# Side-chain swaps in a nanobody against stage III sporulation protein AF

Target, stage III sporulation protein AF from Pasteurellaceae (possibly a single domain): MMLESKKTDFEFKVGELYFGFGLFINLYLNKIYVLIRRPSDLTPVLEELSQFNVINSNDILNWDKRIENGGLYINIQPMELNDFDWELYHSGDEEVNNVFEEIYKNIKDKYGE

Starting binder, a nanobody (VHH): QVQLQESGGGLVQPGGSLRLSCAASGFTFSSYRMSWVRQAPGEGREWVSTISKNGGRIYYADSVEGRFTIARDNVKNTLYLLMDSLKSDDTAVYYCAREEYENALIRSLYWGQGTQVTVSS

Modelled complex:
């Protein structure tokens, strides 16, 4: 999913392109988030989709769609990210972090045009 | 009431050293990834360093790698930035930042008050 930033802030520059590899809908907050690796340290982060112009979203047709939290949260992401242990990732576990990099490379090769 | 209080800034000559501290309160410090960010006069904010919850993963901006050391003490709820070989380009307000979570993913940063570091001869 290719995205163009609408504005310049701490991480993102207006007019620059970024690769989105997840879409997350929070129905309680009425917010739609995209998963992007922030430029500073390449950490995967949720950003509000409204910060970006969507350049290409055709790849989301092939992503898994899950309804979670009693129907209040919708996750749309490549199946490779299903059940990934984000808690261990954030804790700094070396093995889980290396697994993420392999998953990301595969996703980027498949959808990162 | 989440609070991040930076300290240890000051005036130092080029080549000098400083240790910044960030005292955390109002939340479980060990449950959060933490970062240092800086803002030079008239410039945007620049990321400096990030440390994982347990300290097992550490990242530095190219501009500071080899000179700065990030560390955390999860018993004292304190984040540190040890700065060596300081240059005039390191003059900035330094902010401690807590990474915020939604759906087990990082969504934004919560900023401290900042501490001034001035490198001048």
């Amino acid at each position: 999913m290719m995205l163009e930033s609408k504005k310049t802030d701490f991480e993102f520059k207006v007019g620059e392109l970024y690769f989105g590899f997840g879409l997350f809908i929070n129905l309680y907050l009425n917010k739609i988030y995209v998963l992007i690796r922030r430029p500073s340290d390449l950490t995967p982060v949720l950003e509000e989709l409204s910060q970006f112009n969507v350049i290409n979203s055709n790849d989301i047709l092939n992503w898994d769609k899950r309804i979670e939290n009693g129907g209040l949260y919708i996750n749309i992401q490549p199946m490779e990210l299903n059940d990934f242990d984000w808690e261990l990732y954030h804790s700094g576990d070396e093995e889980v972090n290396n697994v993420f990099e392999e998953i990301y490379k595969n996703i980027k090769d498949k959808y990162g045009e | 009431q989440v609070q991040l209080q930076e300290s240890g800034g000051g005036l130092v000559q080029p080549g000098g050293s400083l240790r910044l501290s960030c005292a955390a309160s109002g939340f479980t410090f060990s449950s959060y990834r933490m970062s240092w960010v800086r803002q030079a006069p008239g410039e945007g904010r620049e990321w400096v360093s990030t440390i994982s919850k347990n300290g097992g993963r550490i990242y530095y901006a190219d501009s500071v790698e080899g000179r700065f050391t990030i560390a955390r003490d999860n018993v004292k709820n304190t984040l540190y930035l040890l700065m060596d070989s300081l240059k005039s380009d390191d003059t900035a307000v330094y902010y401690c930042a807590r990474e915020e979570y939604e759906n087990a993913l990082i969504r934004s940063l919560y900023w401290g008050q900042g501490t001034q570091v001035t490198v001048s001869s």

The site on the target combines a strand surface bearing F24, Y33, L35 and L46, a charged patch at R38 and D41, and a helix ending at H90 and S91. The nanobody's CDR3 lies across the strands, CDR2 meets the helix end, CDR1 reaches the charged patch, and the framework covers target F10. Numbering is sequential along each chain and follows no antibody scheme.

All structures and changes in binding described here are predictions, not measurements. Each mutant is built on the incumbent, the best design so far, and compared with it.

## R33→K + S52→E

Binder R33, in CDR1, forms a salt bridge with target D41, hydrogen-bonds to T43 and rests on H90. Binder S52, in CDR2, hydrogen-bonds to the backbone of target S91. With both swapped, predicted binding deteriorates sharply versus the incumbent.

The mutant has no reliable pose. Lysine may fail to reproduce arginine's spread of hydrogen bonds, and glutamate may be too long for serine's place, but the effects cannot be separated.

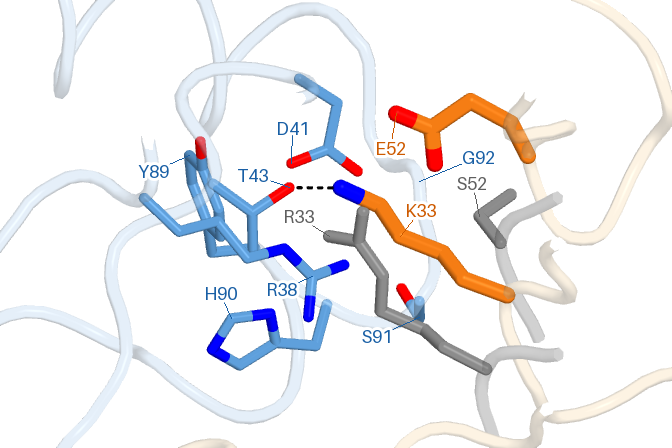
R33→K + S52→E, with old side chains in gray, new ones in orange and target residues, including R38, D41, T43, H90 and S91, in blue. Dashes in these pictures mark polar contacts in a single prediction; the text goes by what most predictions agree on, which may be fewer bonds.

## Y101→F

Binder Y101, in CDR3, lies against target H90. As for swapping it to phenylalanine, the binder ends up binding far worse in the prediction.

No dependable complex emerges. Only a hydroxyl is removed, which suggests that this group matters, although the contact with H90 does not explain why.

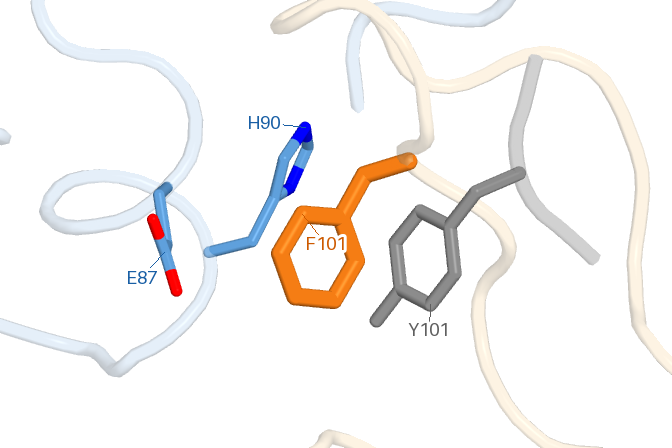
Y101→F beside target E87 and H90.

## E99→W

Binder E99, in CDR3, forms a salt bridge with target R38 while sitting near the like charge of D41. With tryptophan in place, the modelled binder appears to underperform the incumbent by a wide margin.

Its placement on the target is uncertain. A large neutral ring cannot supply a countercharge to R38, which is a likely cause.

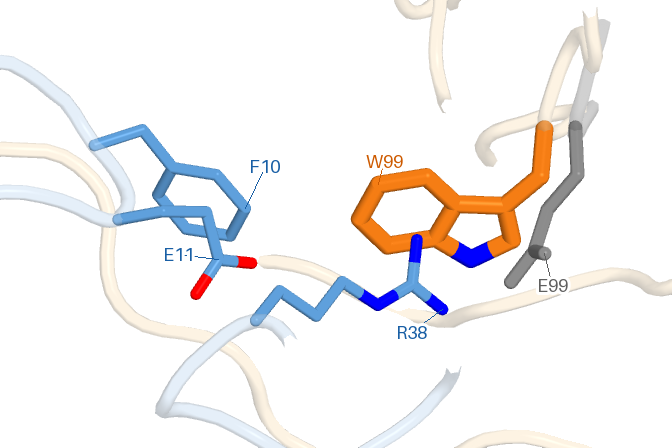
E99→W laid onto the incumbent's pose, with target F10, E11 and R38.

## R33→H + Y101→T

Binder R33 and Y101 both touch target H90, and the arginine also bonds to D41 and T43. Per the model, this pair of swaps probably impairs recognition of the target severely.

No new contacts can be trusted. Histidine is shorter than arginine and mostly neutral, while threonine lacks tyrosine's broad face, so either could leave the target's H90 and its surroundings poorly supported.

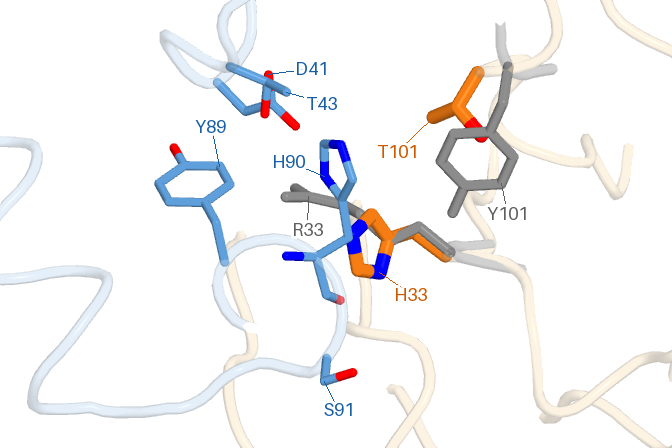
R33→H + Y101→T overlaid on the incumbent's pose, near target D41, T43 and H90.

## R33→S + S52→N

Binder R33 pairs with target D41, and binder S52 bonds to the backbone of target S91. With serine and asparagine substituted, computed binding falls far below the incumbent's.

The model cannot place this mutant with confidence. Both new residues are polar, but serine presumably cannot span the distance that arginine does. The share due to asparagine is unknown.

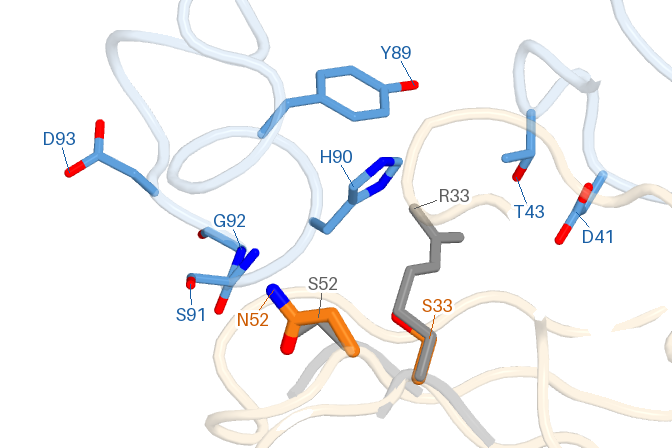
R33→S + S52→N laid onto the incumbent's pose, with target D41, T43, H90 and S91.

## R33→Y + A104→Y

Binder R33 links target D41, T43 and H90, while binder A104, in CDR3, hydrogen-bonds to H90 through its backbone. As for putting tyrosine at both positions, the binder ends up with much weaker predicted binding.

The bound arrangement is unresolved. Loss of the positive charge facing D41 may be enough to account for this, so the mutant says little about what position 104 tolerates.

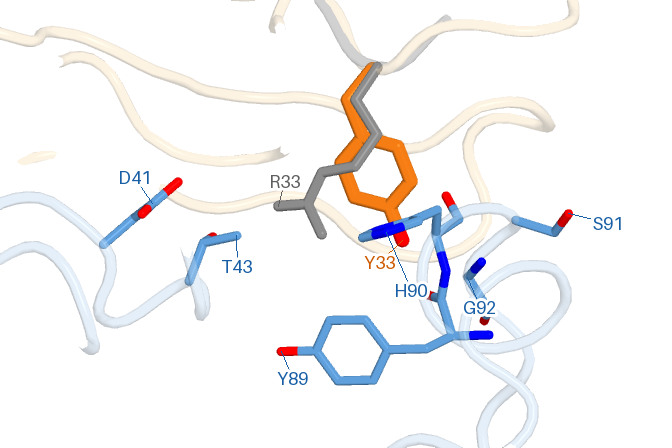
R33→Y superimposed on the incumbent's pose, with target D41, T43, Y89 and H90.

## E99→M + N103→D

In CDR3, binder E99 pairs with target R38 and binder N103 leans on target Y73. With methionine and aspartate in place, the binder is predicted to fall well short of the incumbent.

No convincing pose is found. Methionine keeps roughly glutamate's length without its charge, and an acid further along the loop apparently does not compensate. It may carry a cost of its own.

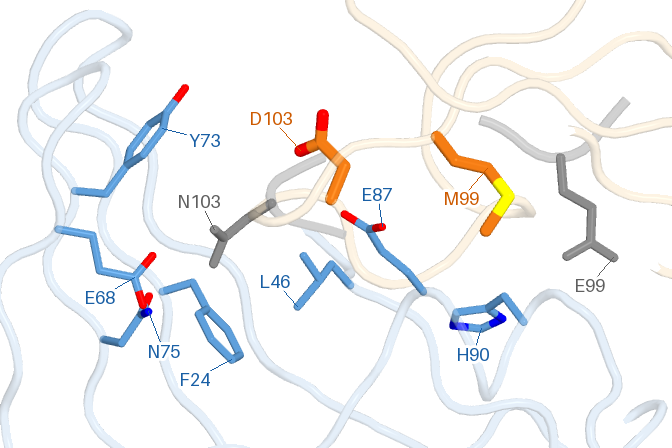
E99→M + N103→D, with target residues including F24, L46, E68, Y73 and N75.

## K53→F + Y101→R

Binder K53, in CDR2, sits against target H90 and S91 and shares a backbone hydrogen bond with H90, which binder Y101 also touches. Per the model, these swaps probably do major harm to recognition of the target.

The contacts are too uncertain to read. A rigid ring at 53 and a positive charge at 101 could each disturb the fit around the target's helix end.

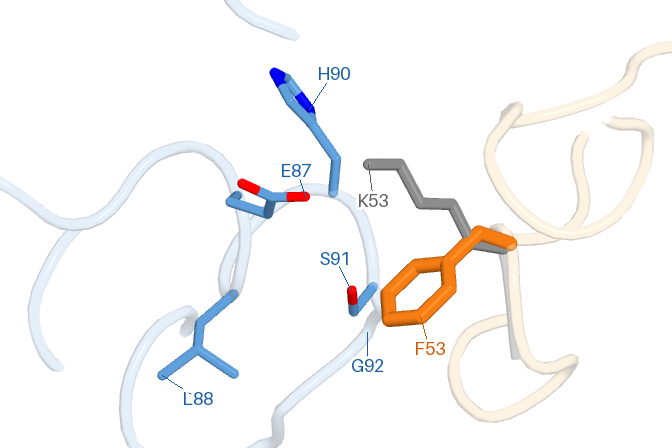
K53→F laid onto the incumbent's pose, beside target E87, H90 and S91.

## K53→V + L105→G

Binder K53 contacts target H90 and S91, and binder L105, in CDR3, nestles among target F24, L35, L46 and W86. After the double swap, predicted binding deteriorates greatly versus the incumbent.

The mutant lacks a trustworthy pose. Glycine would vacate a hydrophobic pocket and loosen the loop, a plausible explanation, though the branched valine may contribute too.

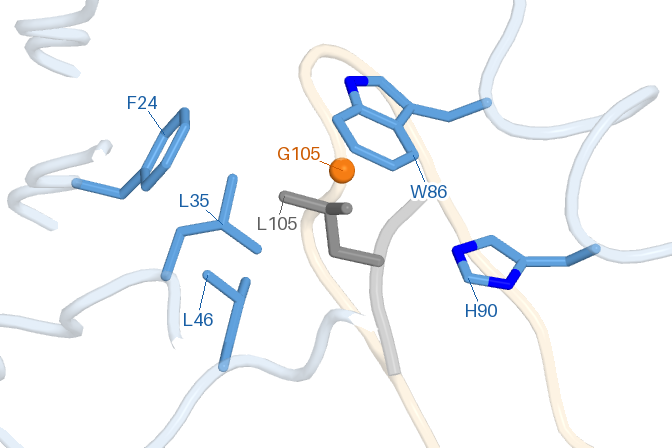
L105→G among target F24, L35, L46, W86 and H90.

## S52→R

Binder S52 makes a hydrogen bond to the backbone of target S91. As for arginine here, the binder ends up binding far worse, according to the model.

No well-defined complex results. Serine bonds at short range, so a much longer side chain probably interferes with the close approach of CDR2.

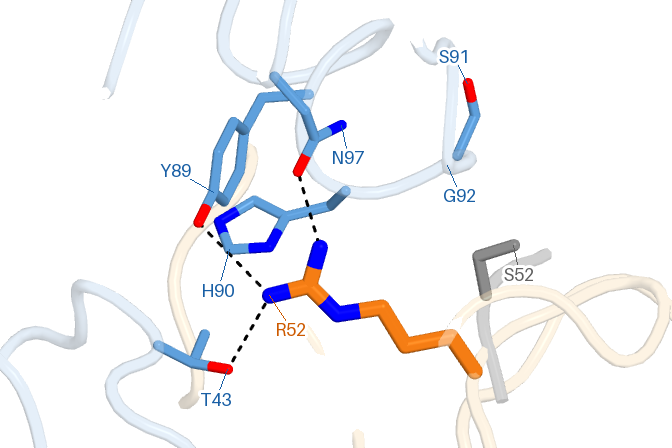
S52→R with target T43, Y89, H90, S91, G92 and N97.

## G56→H

Binder G56, in CDR2, only grazes target G92. With histidine in place, the modelled binder appears to outbind the incumbent, and this mutant takes over.

H56 also makes just a glancing contact with G92. Elsewhere, binder N54 now lies against G92, and binder E99 is no longer close to the like charge of target D41. A small adjustment of the loops may be responsible, since the histidine's own contacts do not explain the gain.

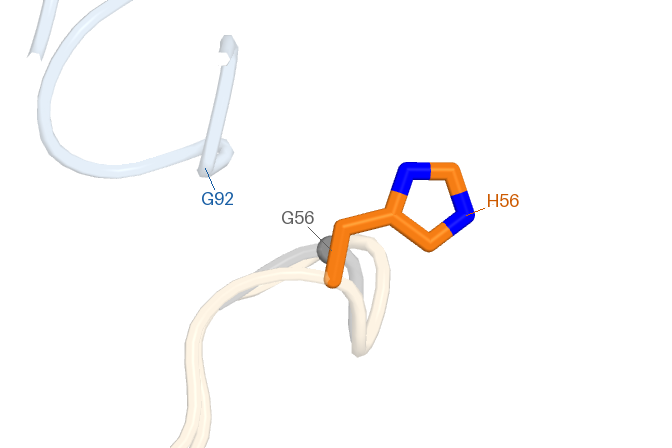
G56→H next to target G92.

## T50→I + R107→E

In the incumbent, which now carries H56, T50 of CDR2 hydrogen-bonds to target D41, and R107 of CDR3 rests on target Y33 and L46. Per the model, the two swaps probably impair recognition of the target heavily.

The geometry of the complex is left in doubt. Isoleucine would deprive D41 of a polar partner, and glutamate reverses a charge near target E48. Either could be costly.

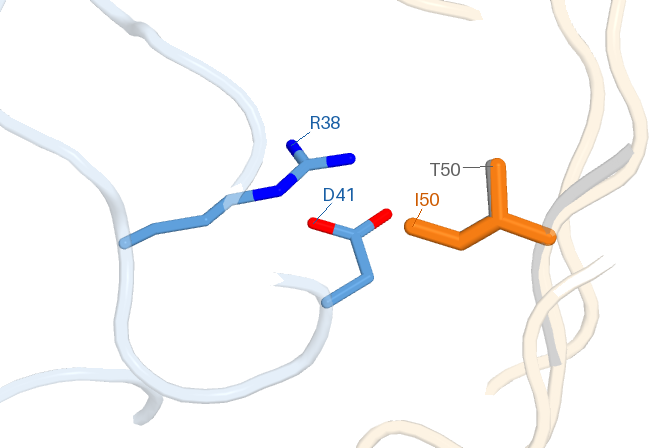
T50→I overlaid on the incumbent's pose, with target R38 and D41.

## K53→H

Binder K53 forms a salt bridge with target E87 in the incumbent, alongside its contacts with H90 and S91. On swapping to histidine, computed binding drops steeply versus the incumbent.

No pose is credible enough to inspect. The salt bridge is presumably lost, but the trouble could equally be a stiff ring where the two backbones come close together.

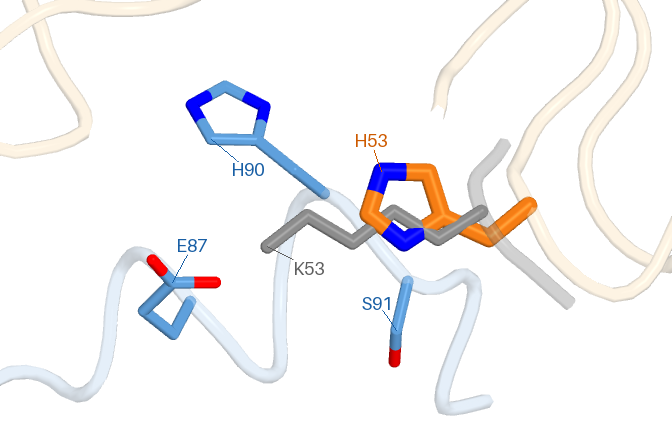
K53→H beside target E87, H90 and S91.

## R33→K + R57→W

Binder R33 engages target D41, T43 and H90. Binder R57, in CDR2, lies along target G92 and N97 and hydrogen-bonds to N98. As for replacing both arginines, the binder ends up with far poorer predicted binding.

Its position is again uncertain. Every mutant lacking R33 has fared badly, even with lysine preserving the charge, which hints that the guanidinium group matters. Each also carries a second swap, however.

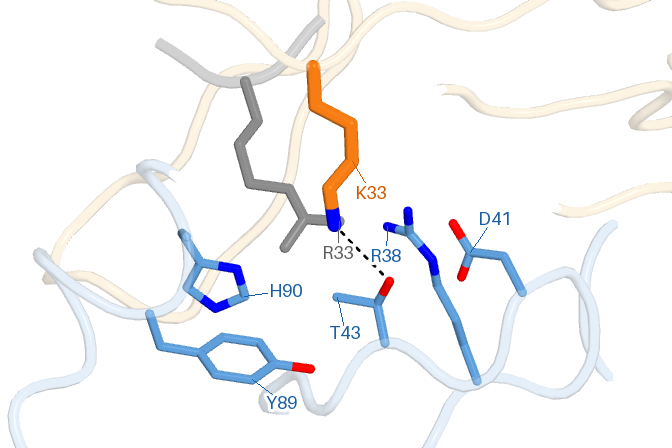
R33→K with target R38, D41, T43, Y89 and H90.

## K53→A + A104→K

Binder K53 pairs with target E87 and touches H90 and S91, while the backbone of binder A104 bonds to H90. With both swaps in place, the binder is predicted to outbind the incumbent, and both are carried forward.

A53 gives up the salt bridge but makes backbone-to-backbone hydrogen bonds with target S91 as well as H90. K104 keeps the backbone bond to H90. Binder R57, E102 and N103 gain hydrogen bonds to target N97, Y73 and N75, respectively. A small residue at 53 may let CDR2 seat more snugly, though neither swap can be credited alone.

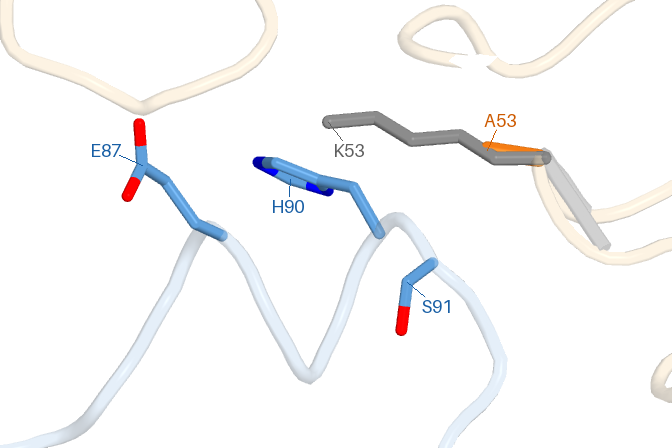
K53→A beside target E87, H90 and S91.

## S35→A + R107→V

Binder S35, in CDR1, just brushes target R38. Binder R107 rests on target Y33 and L46 and, in this incumbent, forms a salt bridge with E48. Per the model, the pair of swaps probably enhances recognition of the target, making this mutant the incumbent.

A35 has no consistent target contact. V107 still covers Y33 and L46, without the salt bridge, and binder E102 loses its contacts with target Y73. Compact, nonpolar valine may suit the surface beneath it, but the contacts show no clear gain and the swaps are not tested apart.

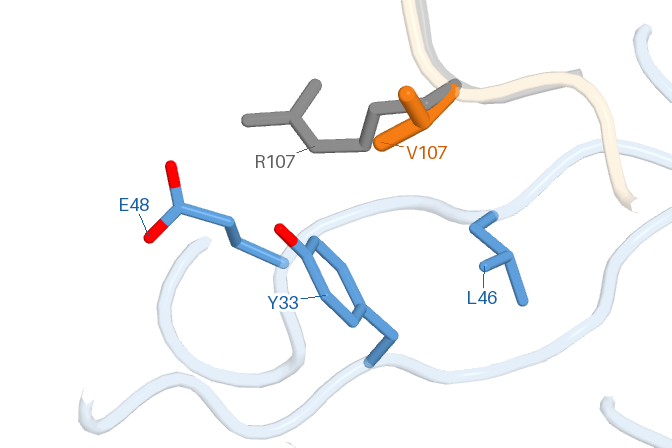
R107→V with target Y33, L46 and E48.

## E99→Y

Binder E99 still pairs with target R38 and is once more near D41. With the change to tyrosine, predicted binding deteriorates markedly versus the incumbent.

Y99 hydrogen-bonds to target D41, but the salt bridge to R38 is gone. Binder R33, though no longer near the like charge of R38, loses its salt bridge to D41 and its packing against H90. New contacts from binder R57 to target N98 and from binder K104 to target E87 seem too little to offset the disrupted charge network.

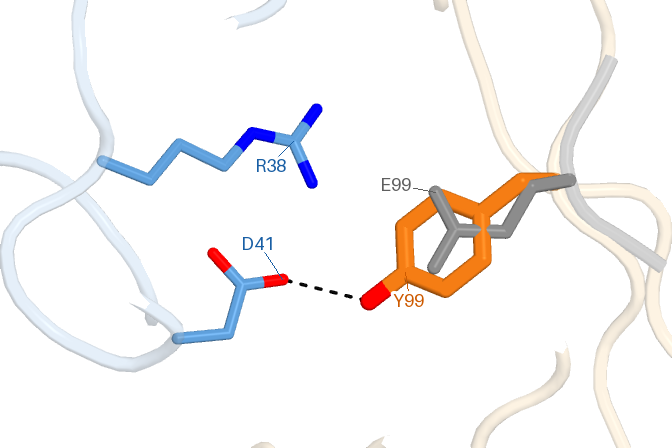
E99→Y with target R38 and D41.

## E99→Q + V107→W

Binder E99 supplies the countercharge to target R38, and binder V107 covers target Y33 and L46. As for glutamine and tryptophan at these positions, the binder ends up binding much worse in the model.

No reliable contacts are available. The neutralized acid, the bulk of tryptophan or both could be responsible.

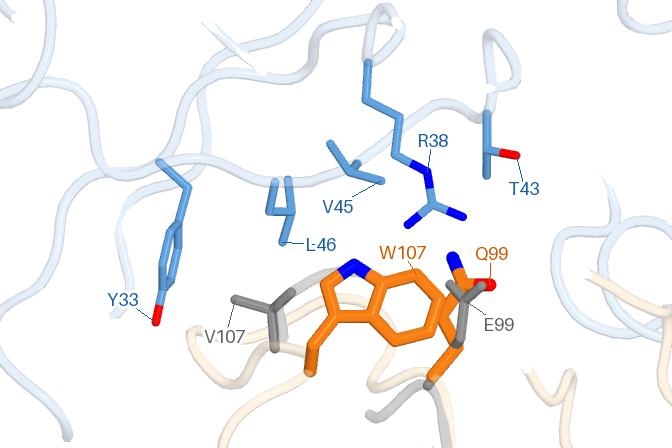
E99→Q + V107→W laid onto the incumbent's pose, with target Y33, R38, T43, V45 and L46.

## E99→Q

Here binder E99, the salt-bridge partner of target R38, is swapped alone. With glutamine in place, the modelled binder appears to underperform the incumbent badly.

Q99 still reaches R38, but through a hydrogen bond only. Because glutamine has almost the same shape as glutamate, the missing negative charge is the likely cause, in keeping with the tryptophan, methionine and tyrosine mutants.

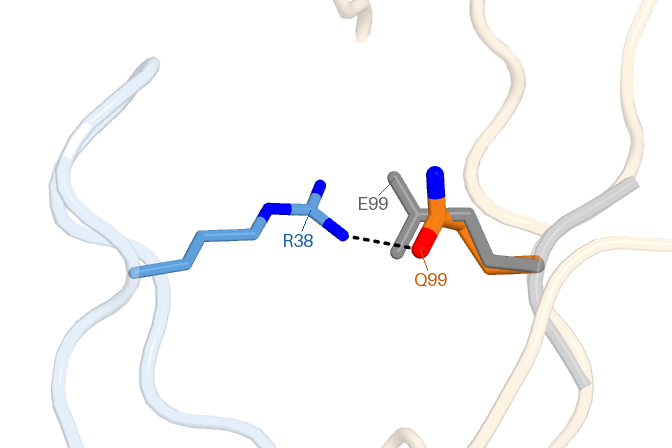
E99→Q facing target R38.

## S35→A + K53→A + G56→H + A104→K + R107→V

The best design overall carries these five swaps. It is predicted to bind far better than the starting nanobody, and its interface is modelled with confidence.

Final sequence: QVQLQESGGGLVQPGGSLRLSCAASGFTFSSYRMAWVRQAPGEGREWVSTISANGHRIYYADSVEGRFTIARDNVKNTLYLLMDSLKSDDTAVYYCAREEYENKLIVSLYWGQGTQVTVSS

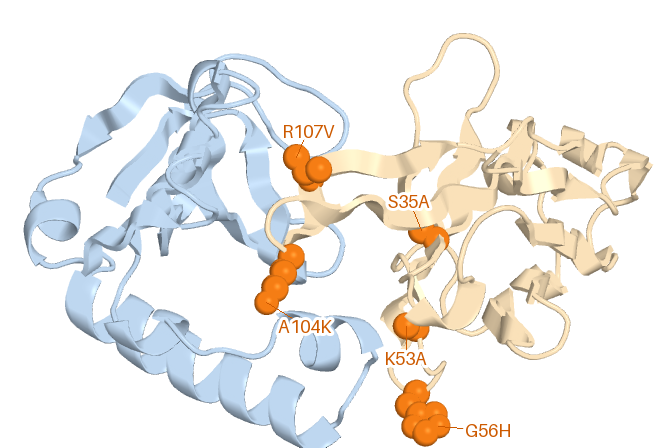
The whole final complex, with the target in pale blue, the binder in pale orange and the side chains that differ from the start as orange spheres.

## What this target wants from a binder

The predictions favor complementary charges at the target's R38 and D41. Glutamate at binder 99 is the best-supported requirement, since even glutamine fares far worse. Arginine at binder 33 also looks preferred, although it is only ever swapped alongside another residue. Binder T50 adds a hydroxyl for D41.

At the target's H90 and S91, the favored binder approaches closely and bonds to the backbone, using serine at 52, alanine at 53 and asparagine at 54, with tyrosine at 101 against H90. Histidine at binder 56 improves predicted binding for no evident direct reason. The benefit of A53 is seen only together with K104, and that of V107 only together with A35.

Nonpolar contacts complete the modelled interface. Binder L105 sits among target F24, L35, L46 and W86, binder I106 and V107 cover the adjacent strand surface, and framework V37, R45 and W47 surround target F10. Salt bridges to target E87 and E48 appear dispensable.

The predictions argue against neutral residues at binder 99, arginine at 52, histidine at 53 and removal of the Y101 hydroxyl. On the weaker evidence of paired swaps, they also discourage replacing R33, making position 50 nonpolar or stripping the side chain from L105.